# Two Helices on a Cysteine-Rich Loop: Reading a Binder Interface Mutation by Mutation

Let's begin with the surface. The target is a 4Fe-4S dicluster domain-containing protein from Bacillota, a family whose cysteines typically hold iron-sulfur clusters, and the sequence here may be one domain of it. The binder covers a short, cysteine-rich loop, the helix ends on either side of it, and a few neighbouring residues from a strand and a second loop.

Target: MVGKKLSPRHAVVDIAACVACGTCEDVCPRGAIHIYQGQYAKVQEERCVGCGKCAQECPASLIKVEVRA

The binder is a small helical protein of 94 residues.

Starting design: GEKAKKVVIKSNFKAKKLVKKQGMKDRAKELDKLEGKDLLDKALDILQEVADKDNDEELKDLVDKLREMGDNGELDEIMIKALAASIKVGARKS

Structure prediction before any mutation:
Amino acid sequence: MVGKKLSPRHAVVDIAACVACGTCEDVCPRGAIHIYQGQYAKVQEERCVGCGKCAQECPASLIKVEVRA
Amino acid sequence: GEKAKKVVIKSNFKAKKLVKKQGMKDRAKELDKLEGKDLLDKALDILQEVADKDNDEELKDLVDKLREMGDNGELDEIMIKALAASIKVGARKS
Repeated sequence: MVGKKLSPRHAVVDIAACVACGTCEDVCPRGAIHIYQGQYAKVQEERCVGCGKCAQECPASLIKVEVRA
Repeated sequence: GEKAKKVVIKSNFKAKKLVKKQGMKDRAKELDKLEGKDLLDKALDILQEVADKDNDEELKDLVDKLREMGDNGELDEIMIKALAASIKVGARKS
């Protein structure tokens, strides 16, 4: 449980602005981001390595790659 | 705003699902290099075809609402790009 470390970087989604187009889910090579209930993109933190493909491809530039707090 | 966002979210969900089912790859390519009203009109034409073929009355309603919102200036560029992107996602998965 506590012994597994998350990647130092991760994708962060502006959920309020997201309209669930699905591009991020389509381009993620690790299955780390999904459209939750058809409403918005949600990151599975255990799978996300912060590669940035979703941020690059988001048509609204609503996804940023950040260092974890 | 919020009303337009909800219509777009529902439309994106239906678009991905039904375009995937019908395999609209060539039609989705027609969205490339379009922008603004031209992009919206083409995207809605594609969704109308999909709705007609699948006899999906909810998507037909959504297309009608989106055309009205586009005519009234209620769809910003981000919403239009997202709608087109959802069609491309569906097409890629078909």

On the target, the central loop runs through C18, V19, A20, C21 and G22. I15, A16 and A17 lead into it, and T23, E25 and D26 follow it in a helix. I35, G38 and Q39 lie to one side, and P59 and A60 to another. Much of this surface is small or greasy, but E25 and D26 add a patch of negative charge.

The binder meets it with its first and fifth helices. In helix 1, V8 and I9 rest against V19. The side chains of K5, N12 and K16 form hydrogen bonds to the target's backbone at A16, V19 and A20. In helix 5, I78 touches A60, A85 and S86 sit against C21, and V89 and R92 approach D26, where R92 forms a salt bridge.

Nothing here has been tested at the bench: the structures are computed, and every effect on binding is a model's prediction.

## I9->V with R92->K

The first candidate carries two mutations. I9, in helix 1, rests against V19 and Q39 of the target. R92, near the end of helix 5, lies against D26 and forms a salt bridge with it. Both replacements are conservative: one greasy residue for another, one positive charge for another.

Predicted affinity decreases, and the starting design remains the best design so far. In the model, V9 still meets V19 but loses Q39, while K92 keeps both its contact and its salt bridge with D26. The shorter valine may simply reach less of the target, though the two mutations came together and can't be scored apart.

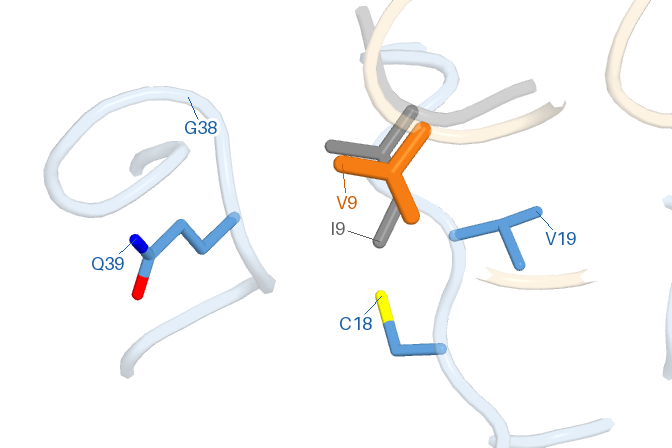
Close-up of I9->V, with the old side chain in gray, the new one in orange and target residues C18, V19, G38 and Q39 in blue. Only one of the repeated predictions is pictured each time, with dashes for its possible hydrogen bonds; some don't hold up in repeat predictions, and the text doesn't count them.

## I78->S

Now to the start of the helix 5 contact surface. I78 touches A60 of the target, and the mutation puts a small polar serine in place of that bulky greasy side chain.

By the model, this candidate is more likely to bind, so it becomes the best design so far and S78 is carried forward. S78 still rests against A60, so the contact itself doesn't explain the gain. One inference is that this spot has little use for a large greasy side chain.

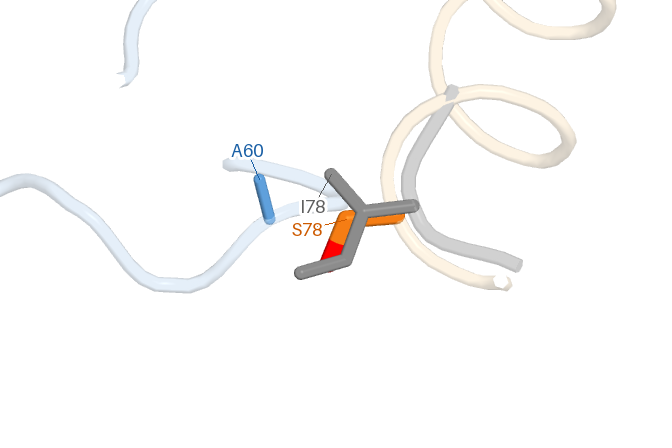
Close-up of I78->S beside target residue A60.

## S78->M

The same position again, now starting from serine. S78 touches A60, and methionine brings back a long, mostly greasy side chain.

The candidate is inferior by the score, and S78 stays. M78 keeps the contact with A60, so once more the contact list is silent on the cause. The result does fit the idea that greasy bulk is unwelcome here.

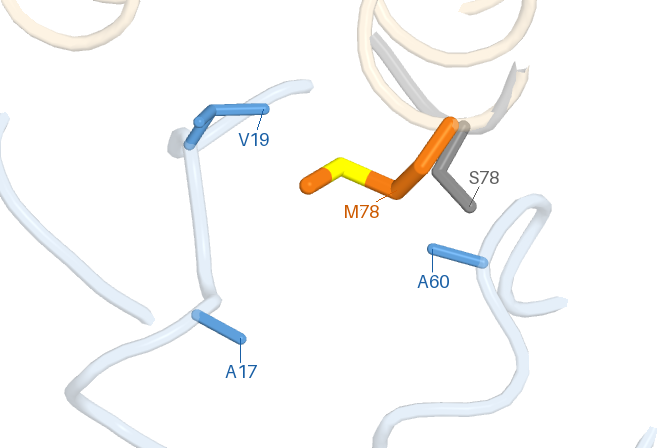
Close-up of S78->M with target residues A17, V19 and A60.

## S78->K

Lysine is also long, but it carries a positive charge. It replaces the same S78, which rests against A60.

Here the score hardly moves: the model rates the two designs about equal, and the best design so far is unchanged. K78 keeps the contact with A60 and adds a side-chain hydrogen bond to that residue's backbone. Perhaps the position accepts length when the side chain is polar, but the extra bond brings no predicted advantage.

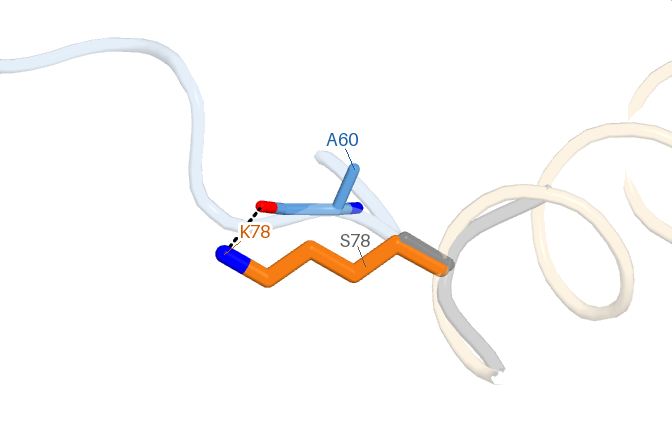
Close-up of S78->K beside target residue A60.

## F13->S with V89->H

This candidate changes both helices. F13, in helix 1, only grazes G38 of the target. V89, in helix 5, lightly brushes C21, G22, T23 and D26. Serine replaces the first and histidine the second.

The modelled interface deteriorates badly, and neither mutation is kept. S13 has no lasting contact with the target. H89 looks busier than the valine did, with hydrogen bonds to D26 and to the backbone of G22, and contacts with G22, E25 and D26. Elsewhere, though, N12 and K16 both come away from C21. The new polar contacts may come at the expense of the helix 1 fit, but the pair doesn't show which mutation is responsible.

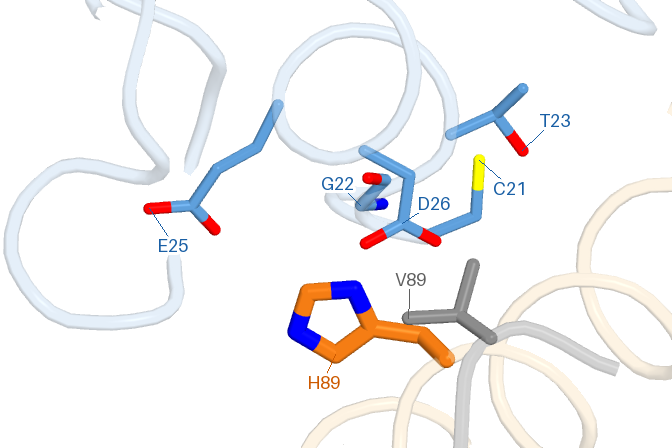
Close-up of V89->H with target residues C21, G22, T23, E25 and D26.

## K16->R with A85->P

K16 sits in helix 1, where its side chain bonds to the backbone of A20 and lies against C21. A85 sits in helix 5, tucked against C21 and P59. Arginine keeps the positive charge at 16, and proline takes over at 85.

Predicted affinity drops sharply, and the candidate is set aside. The model no longer settles on a trustworthy arrangement of the two proteins, so there are no new contacts to interpret. Proline is a poor fit inside a helix and is the natural suspect, but this pair alone can't prove it.

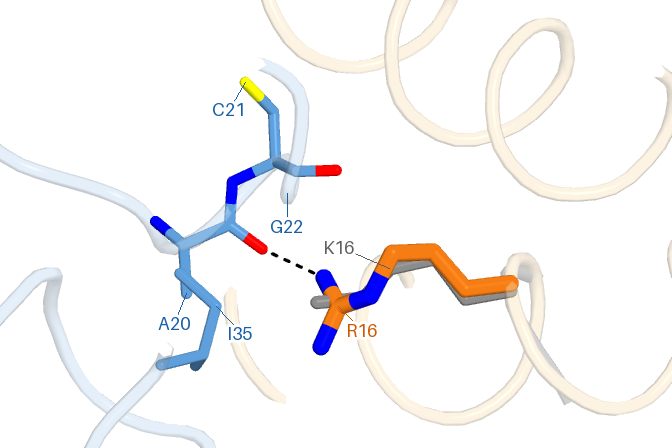
Close-up of K16->R with target residues A20, C21, G22 and I35.

## R92->Q with K93->L

Next, two neighbours near the end of helix 5. R92 holds a salt bridge with D26 of the target, and K93 just grazes the same residue. Glutamine and leucine replace them, removing both positive charges.

The candidate is far less likely to bind, by the model, and the best design so far stands. Its binding pose is too uncertain to read. Losing positive charge opposite the acidic D26 is a reasonable explanation, with the blame undivided between the two positions.

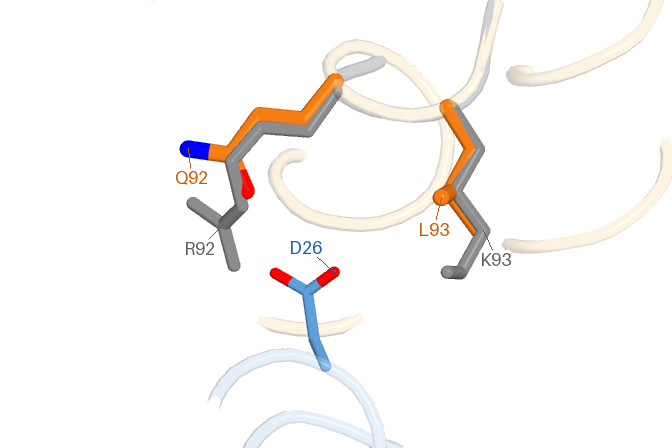
K93->L and R92->Q, laid onto the earlier design's pose, near target residue D26.

## K5->R with N12->D

Both of these mutations are in helix 1. The side chain of K5 bonds to the backbone of A16. N12 bonds to the backbone of V19 and rests against C21. Arginine preserves the charge at 5, while aspartate introduces a negative charge at 12.

By the score, this candidate is greatly inferior, and K5 and N12 remain. The model offers no dependable pose. Since position 5 keeps its charge, the new negative charge at 12 draws suspicion, but arginine's different size and shape could matter too.

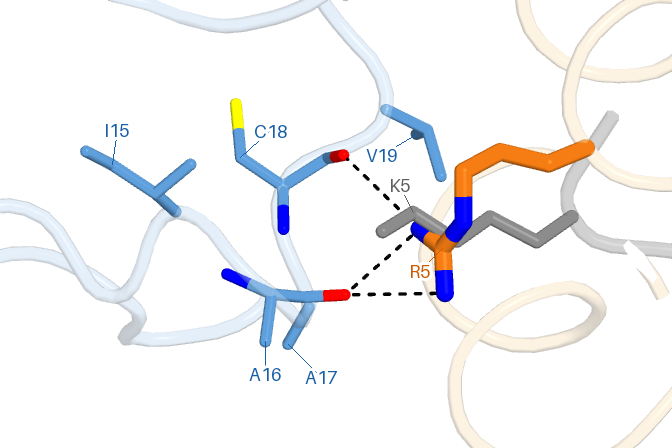
Close-up of K5->R with target residues I15, A16, A17, C18 and V19.

## A85->L

Back to A85, this time alone. It is a small residue set against C21 and P59 of the target, and leucine is a larger greasy one.

The modelled interface deteriorates severely, so alanine stays. No reliable placement of the binder emerges. With a single mutation the effect belongs to position 85, and the likeliest reason is size: leucine may crowd a spot that alanine fits.

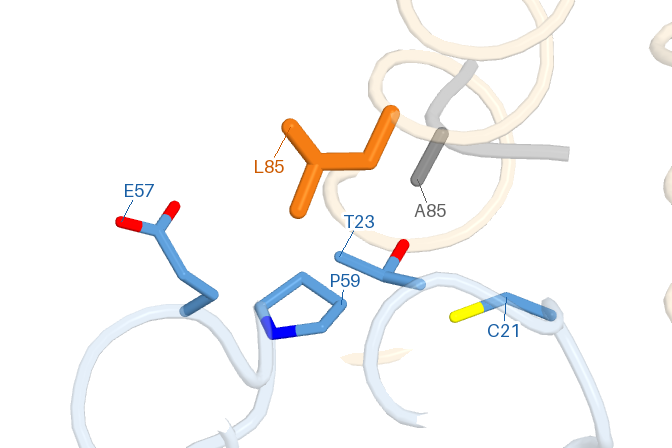
Close-up of A85->L with target residues C21, T23, E57 and P59.

## S78->L with S86->V

Two serines in helix 5 become greasy. S78 touches A60 of the target, and S86 touches C21.

The predicted loss of affinity is large, and both serines are retained. L78 and V86 keep the contacts their predecessors had. K5 gains a contact with A17 and F13 gains one with G38, but K16 loses both its hydrogen bond to A20 and its contact with C21. That loss in helix 1 may outweigh the gains, though the pair leaves the cause shared.

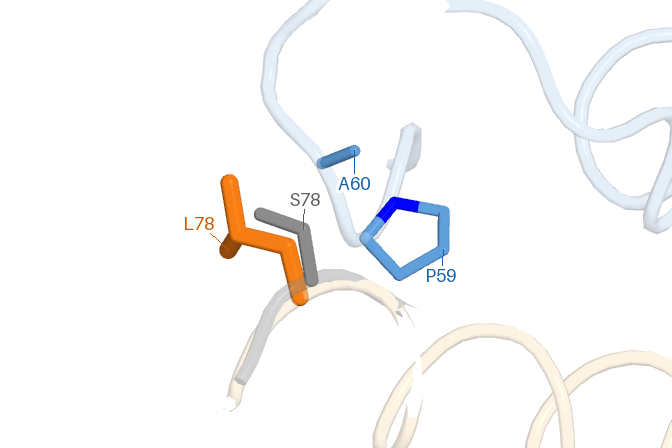
Close-up of S78->L with target residues P59 and A60.

## K5->M

K5 now changes by itself. Its side chain bonds to the backbone of A16 on the target. Methionine is of similar length but has no charge.

The model considers this candidate much less likely to bind, and K5 is kept. The pose can't be trusted. Methionine's side chain can't replace lysine's hydrogen bond to A16, which probably accounts for at least part of the drop.

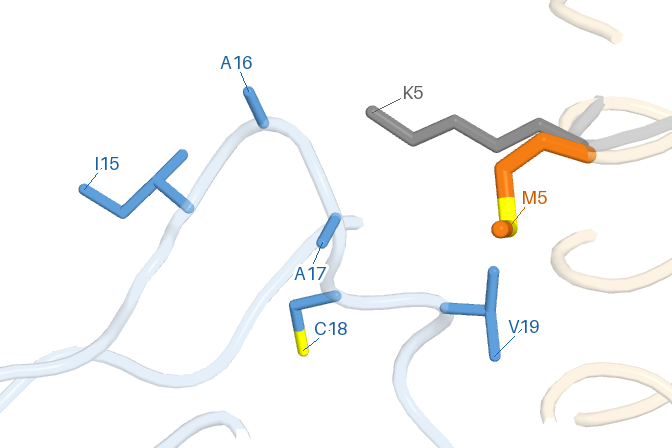
K5->M, laid onto the earlier design's pose, with target residues I15, A16, A17, C18 and V19.

## A85->Y

A85 again, with its contacts to C21 and P59. Tyrosine is much larger than alanine, and aromatic.

It scores as far inferior, and the best design so far holds. As with leucine, the model finds no convincing pose. The shared feature of the two replacements is bulk, which strengthens the inference that there is little spare room at 85.

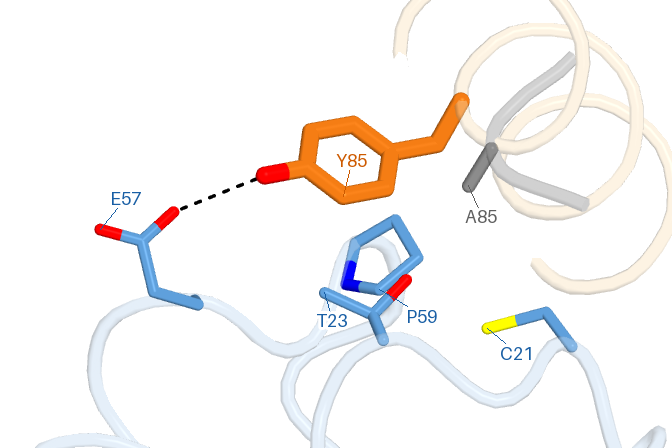
Close-up of A85->Y with target residues C21, T23, E57 and P59.

## K16->R with A85->V

Arginine returns at 16, where K16 bonds to the backbone of A20 and lies against C21. At 85, beside C21 and P59, valine is only modestly larger than alanine.

Even so, the modelled interface worsens drastically, and neither mutation goes forward. There is no pose firm enough to describe. The result is consistent with a tight limit on size at 85, but arginine at 16 changed in the same step.

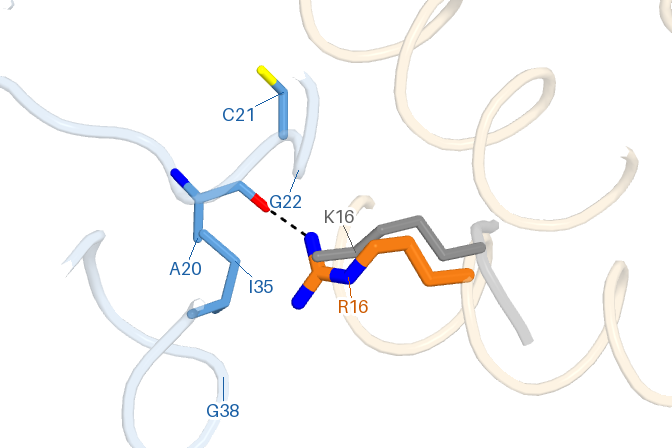
Close-up of K16->R with target residues A20, C21, G22, I35 and G38.

## K81->V with V89->T

K81, in helix 5, grazes P59 of the target. V89 brushes C21, G22, T23 and D26. Valine removes a charge at 81, and threonine brings a hydroxyl group to 89 with little change in size.

Predicted affinity falls steeply, and the candidate is dropped. Its pose is unreliable. The old contacts were light, so they don't explain so large a fall, and the two mutations can't be separated.

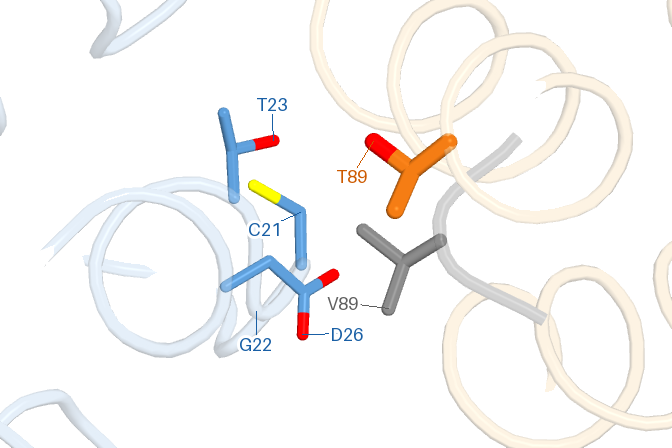
Close-up of V89->T with target residues C21, G22, T23 and D26.

## K16->R with R92->F

Arginine appears at 16 once more, replacing the lysine that bonds to A20 and touches C21. At 92, phenylalanine replaces the arginine that forms a salt bridge with D26.

This candidate is less likely to bind, by the model, so the best design so far is unchanged. This time the pose can be read. R16 keeps the hydrogen bond to the backbone of A20 but not the contact with C21, and F92 finds no lasting contact with the target. The lost charge pairing with D26 is a plausible reason, though R16 changed as well.

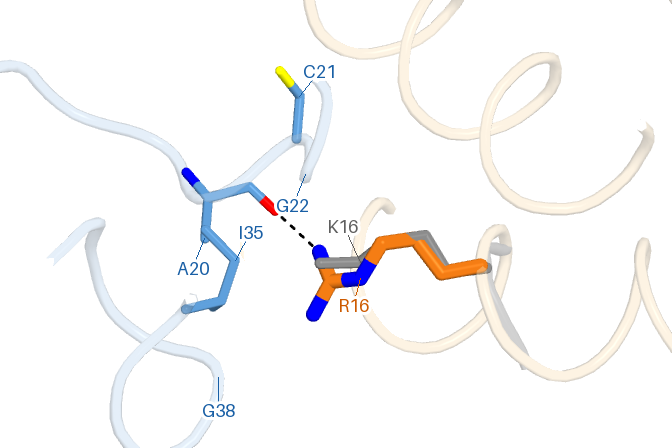
Close-up of K16->R with target residues A20, C21, G22, I35 and G38.

## V89->P

V89 changes alone here. It lightly touches C21, G22, T23 and D26, and proline takes its place within helix 5.

The score collapses, and V89 stays. No confident arrangement survives for us to examine. Since proline tends to disrupt helices, the damage probably lies in the helix itself more than in the light contacts valine made.

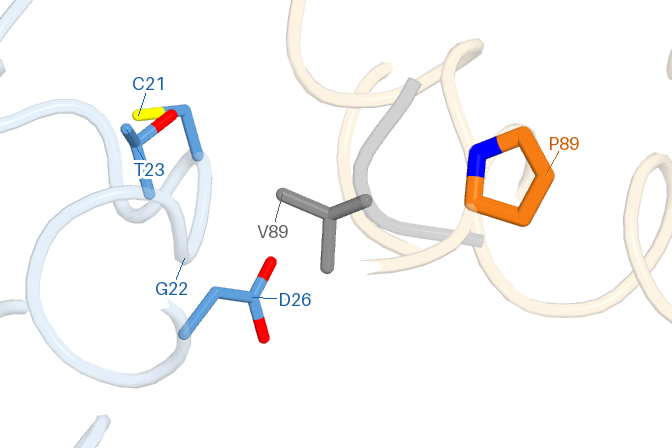
Close-up of V89->P with target residues C21, G22, T23 and D26.

## K5->Y with V89->M

One mutation falls in each helix. K5 bonds through its side chain to the backbone of A16, and V89 brushes C21, G22, T23 and D26. Tyrosine is aromatic and uncharged, and methionine is longer than valine.

The candidate is markedly inferior by the score, and both original residues are kept. The model gives no pose worth reading. Losing lysine's charge at 5 may contribute, as with methionine there, but the share due to position 89 is unknown.

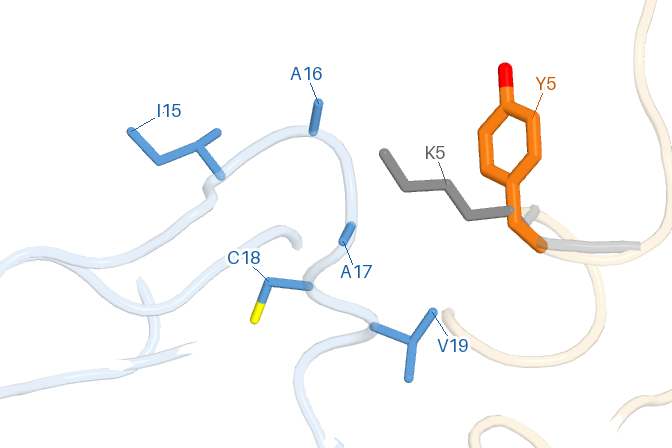
K5->Y, laid onto the earlier design's pose, with target residues I15, A16, A17, C18 and V19.

## K16->R with K93->R

K16 bonds to the backbone of A20 and rests against C21. K93, near the end of helix 5, only grazes D26. Both lysines become arginines, so the charge is the same at each position.

The modelled interface improves, and this candidate becomes the best design so far, with both arginines carried forward. R16 keeps the hydrogen bond to A20 while giving up the contact with C21. R93 now forms salt bridges with E25 and D26. That stronger engagement of the acidic patch is the likely source of the gain, although the two mutations were never scored separately.

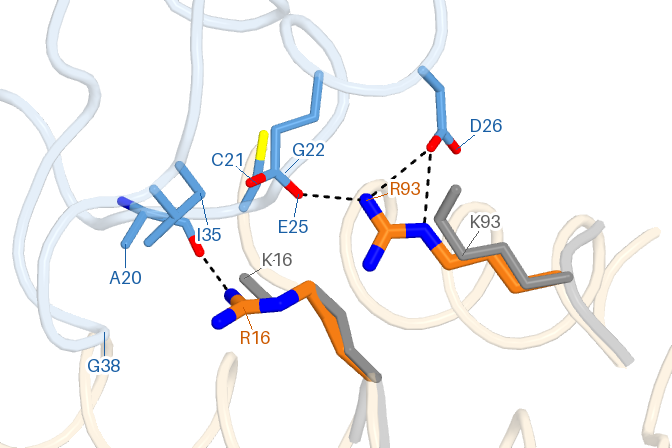
Close-up of K16->R and K93->R with target residues A20, C21, G22, E25, D26, I35 and G38.

## The overall best

That last candidate is the overall best. It differs from the starting design by I78->S, K16->R and K93->R, and its predicted affinity is far higher than the starting design's.

Final design: GEKAKKVVIKSNFKARKLVKKQGMKDRAKELDKLEGKDLLDKALDILQEVADKDNDEELKDLVDKLREMGDNGELDESMIKALAASIKVGARRS

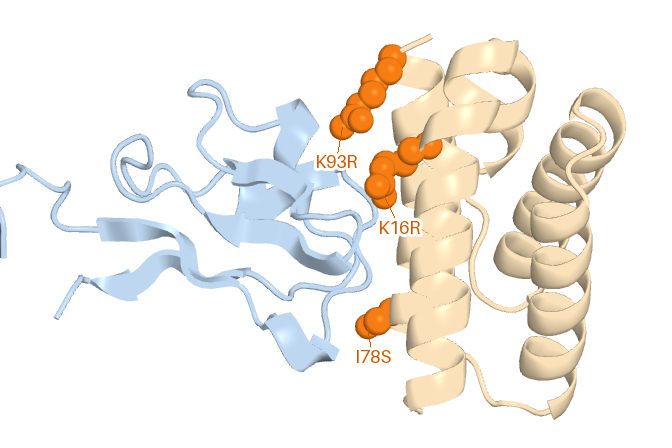
The whole final complex, with the target in pale blue, the binder in pale orange, and the side chains that differ from the start as orange spheres.

## What this target wants from a binder

The predictions favor a first helix that combines greasy contacts with side chains that bond to the loop's backbone. V8 and I9 cover V19, and V8 was never varied. Shortening I9 to valine came with a worse score, but alongside a change at 92. K5 looks demanding: methionine alone is heavily penalized, and arginine and tyrosine fail in pairs. N12 bonds to V19, and its one replacement, aspartate, also failed in a pair. At 16, a positive side chain that reaches the backbone of A20 seems to be what counts. Arginine can serve there, but it was never tried alone.

In the fifth helix, the predictions favor alanine at 85, against C21 and P59. Leucine and tyrosine each fail there alone, and valine and proline fail in pairs, so bulk is best avoided. Position 78, beside A60, does better with serine than with isoleucine or methionine, and lysine is about as good as serine. S86 is best left small and polar for now, on the evidence of one paired mutation. V89 tolerates none of its tested replacements, but only proline was tested alone, so the case against the others is weaker.

Near the end of that helix, the target's E25 and D26 call for positive charge. Every replacement of R92 comes with a worse score, even lysine, which keeps the salt bridge, but always with a second mutation present. Arginine at 93 accompanies the final gain, and leucine there accompanies a large loss. For a new binder to this surface, the predictions favor arginines facing the acidic patch, a small residue against C21 and P59, backbone-bonding side chains along the loop, and no proline within the contacting helices.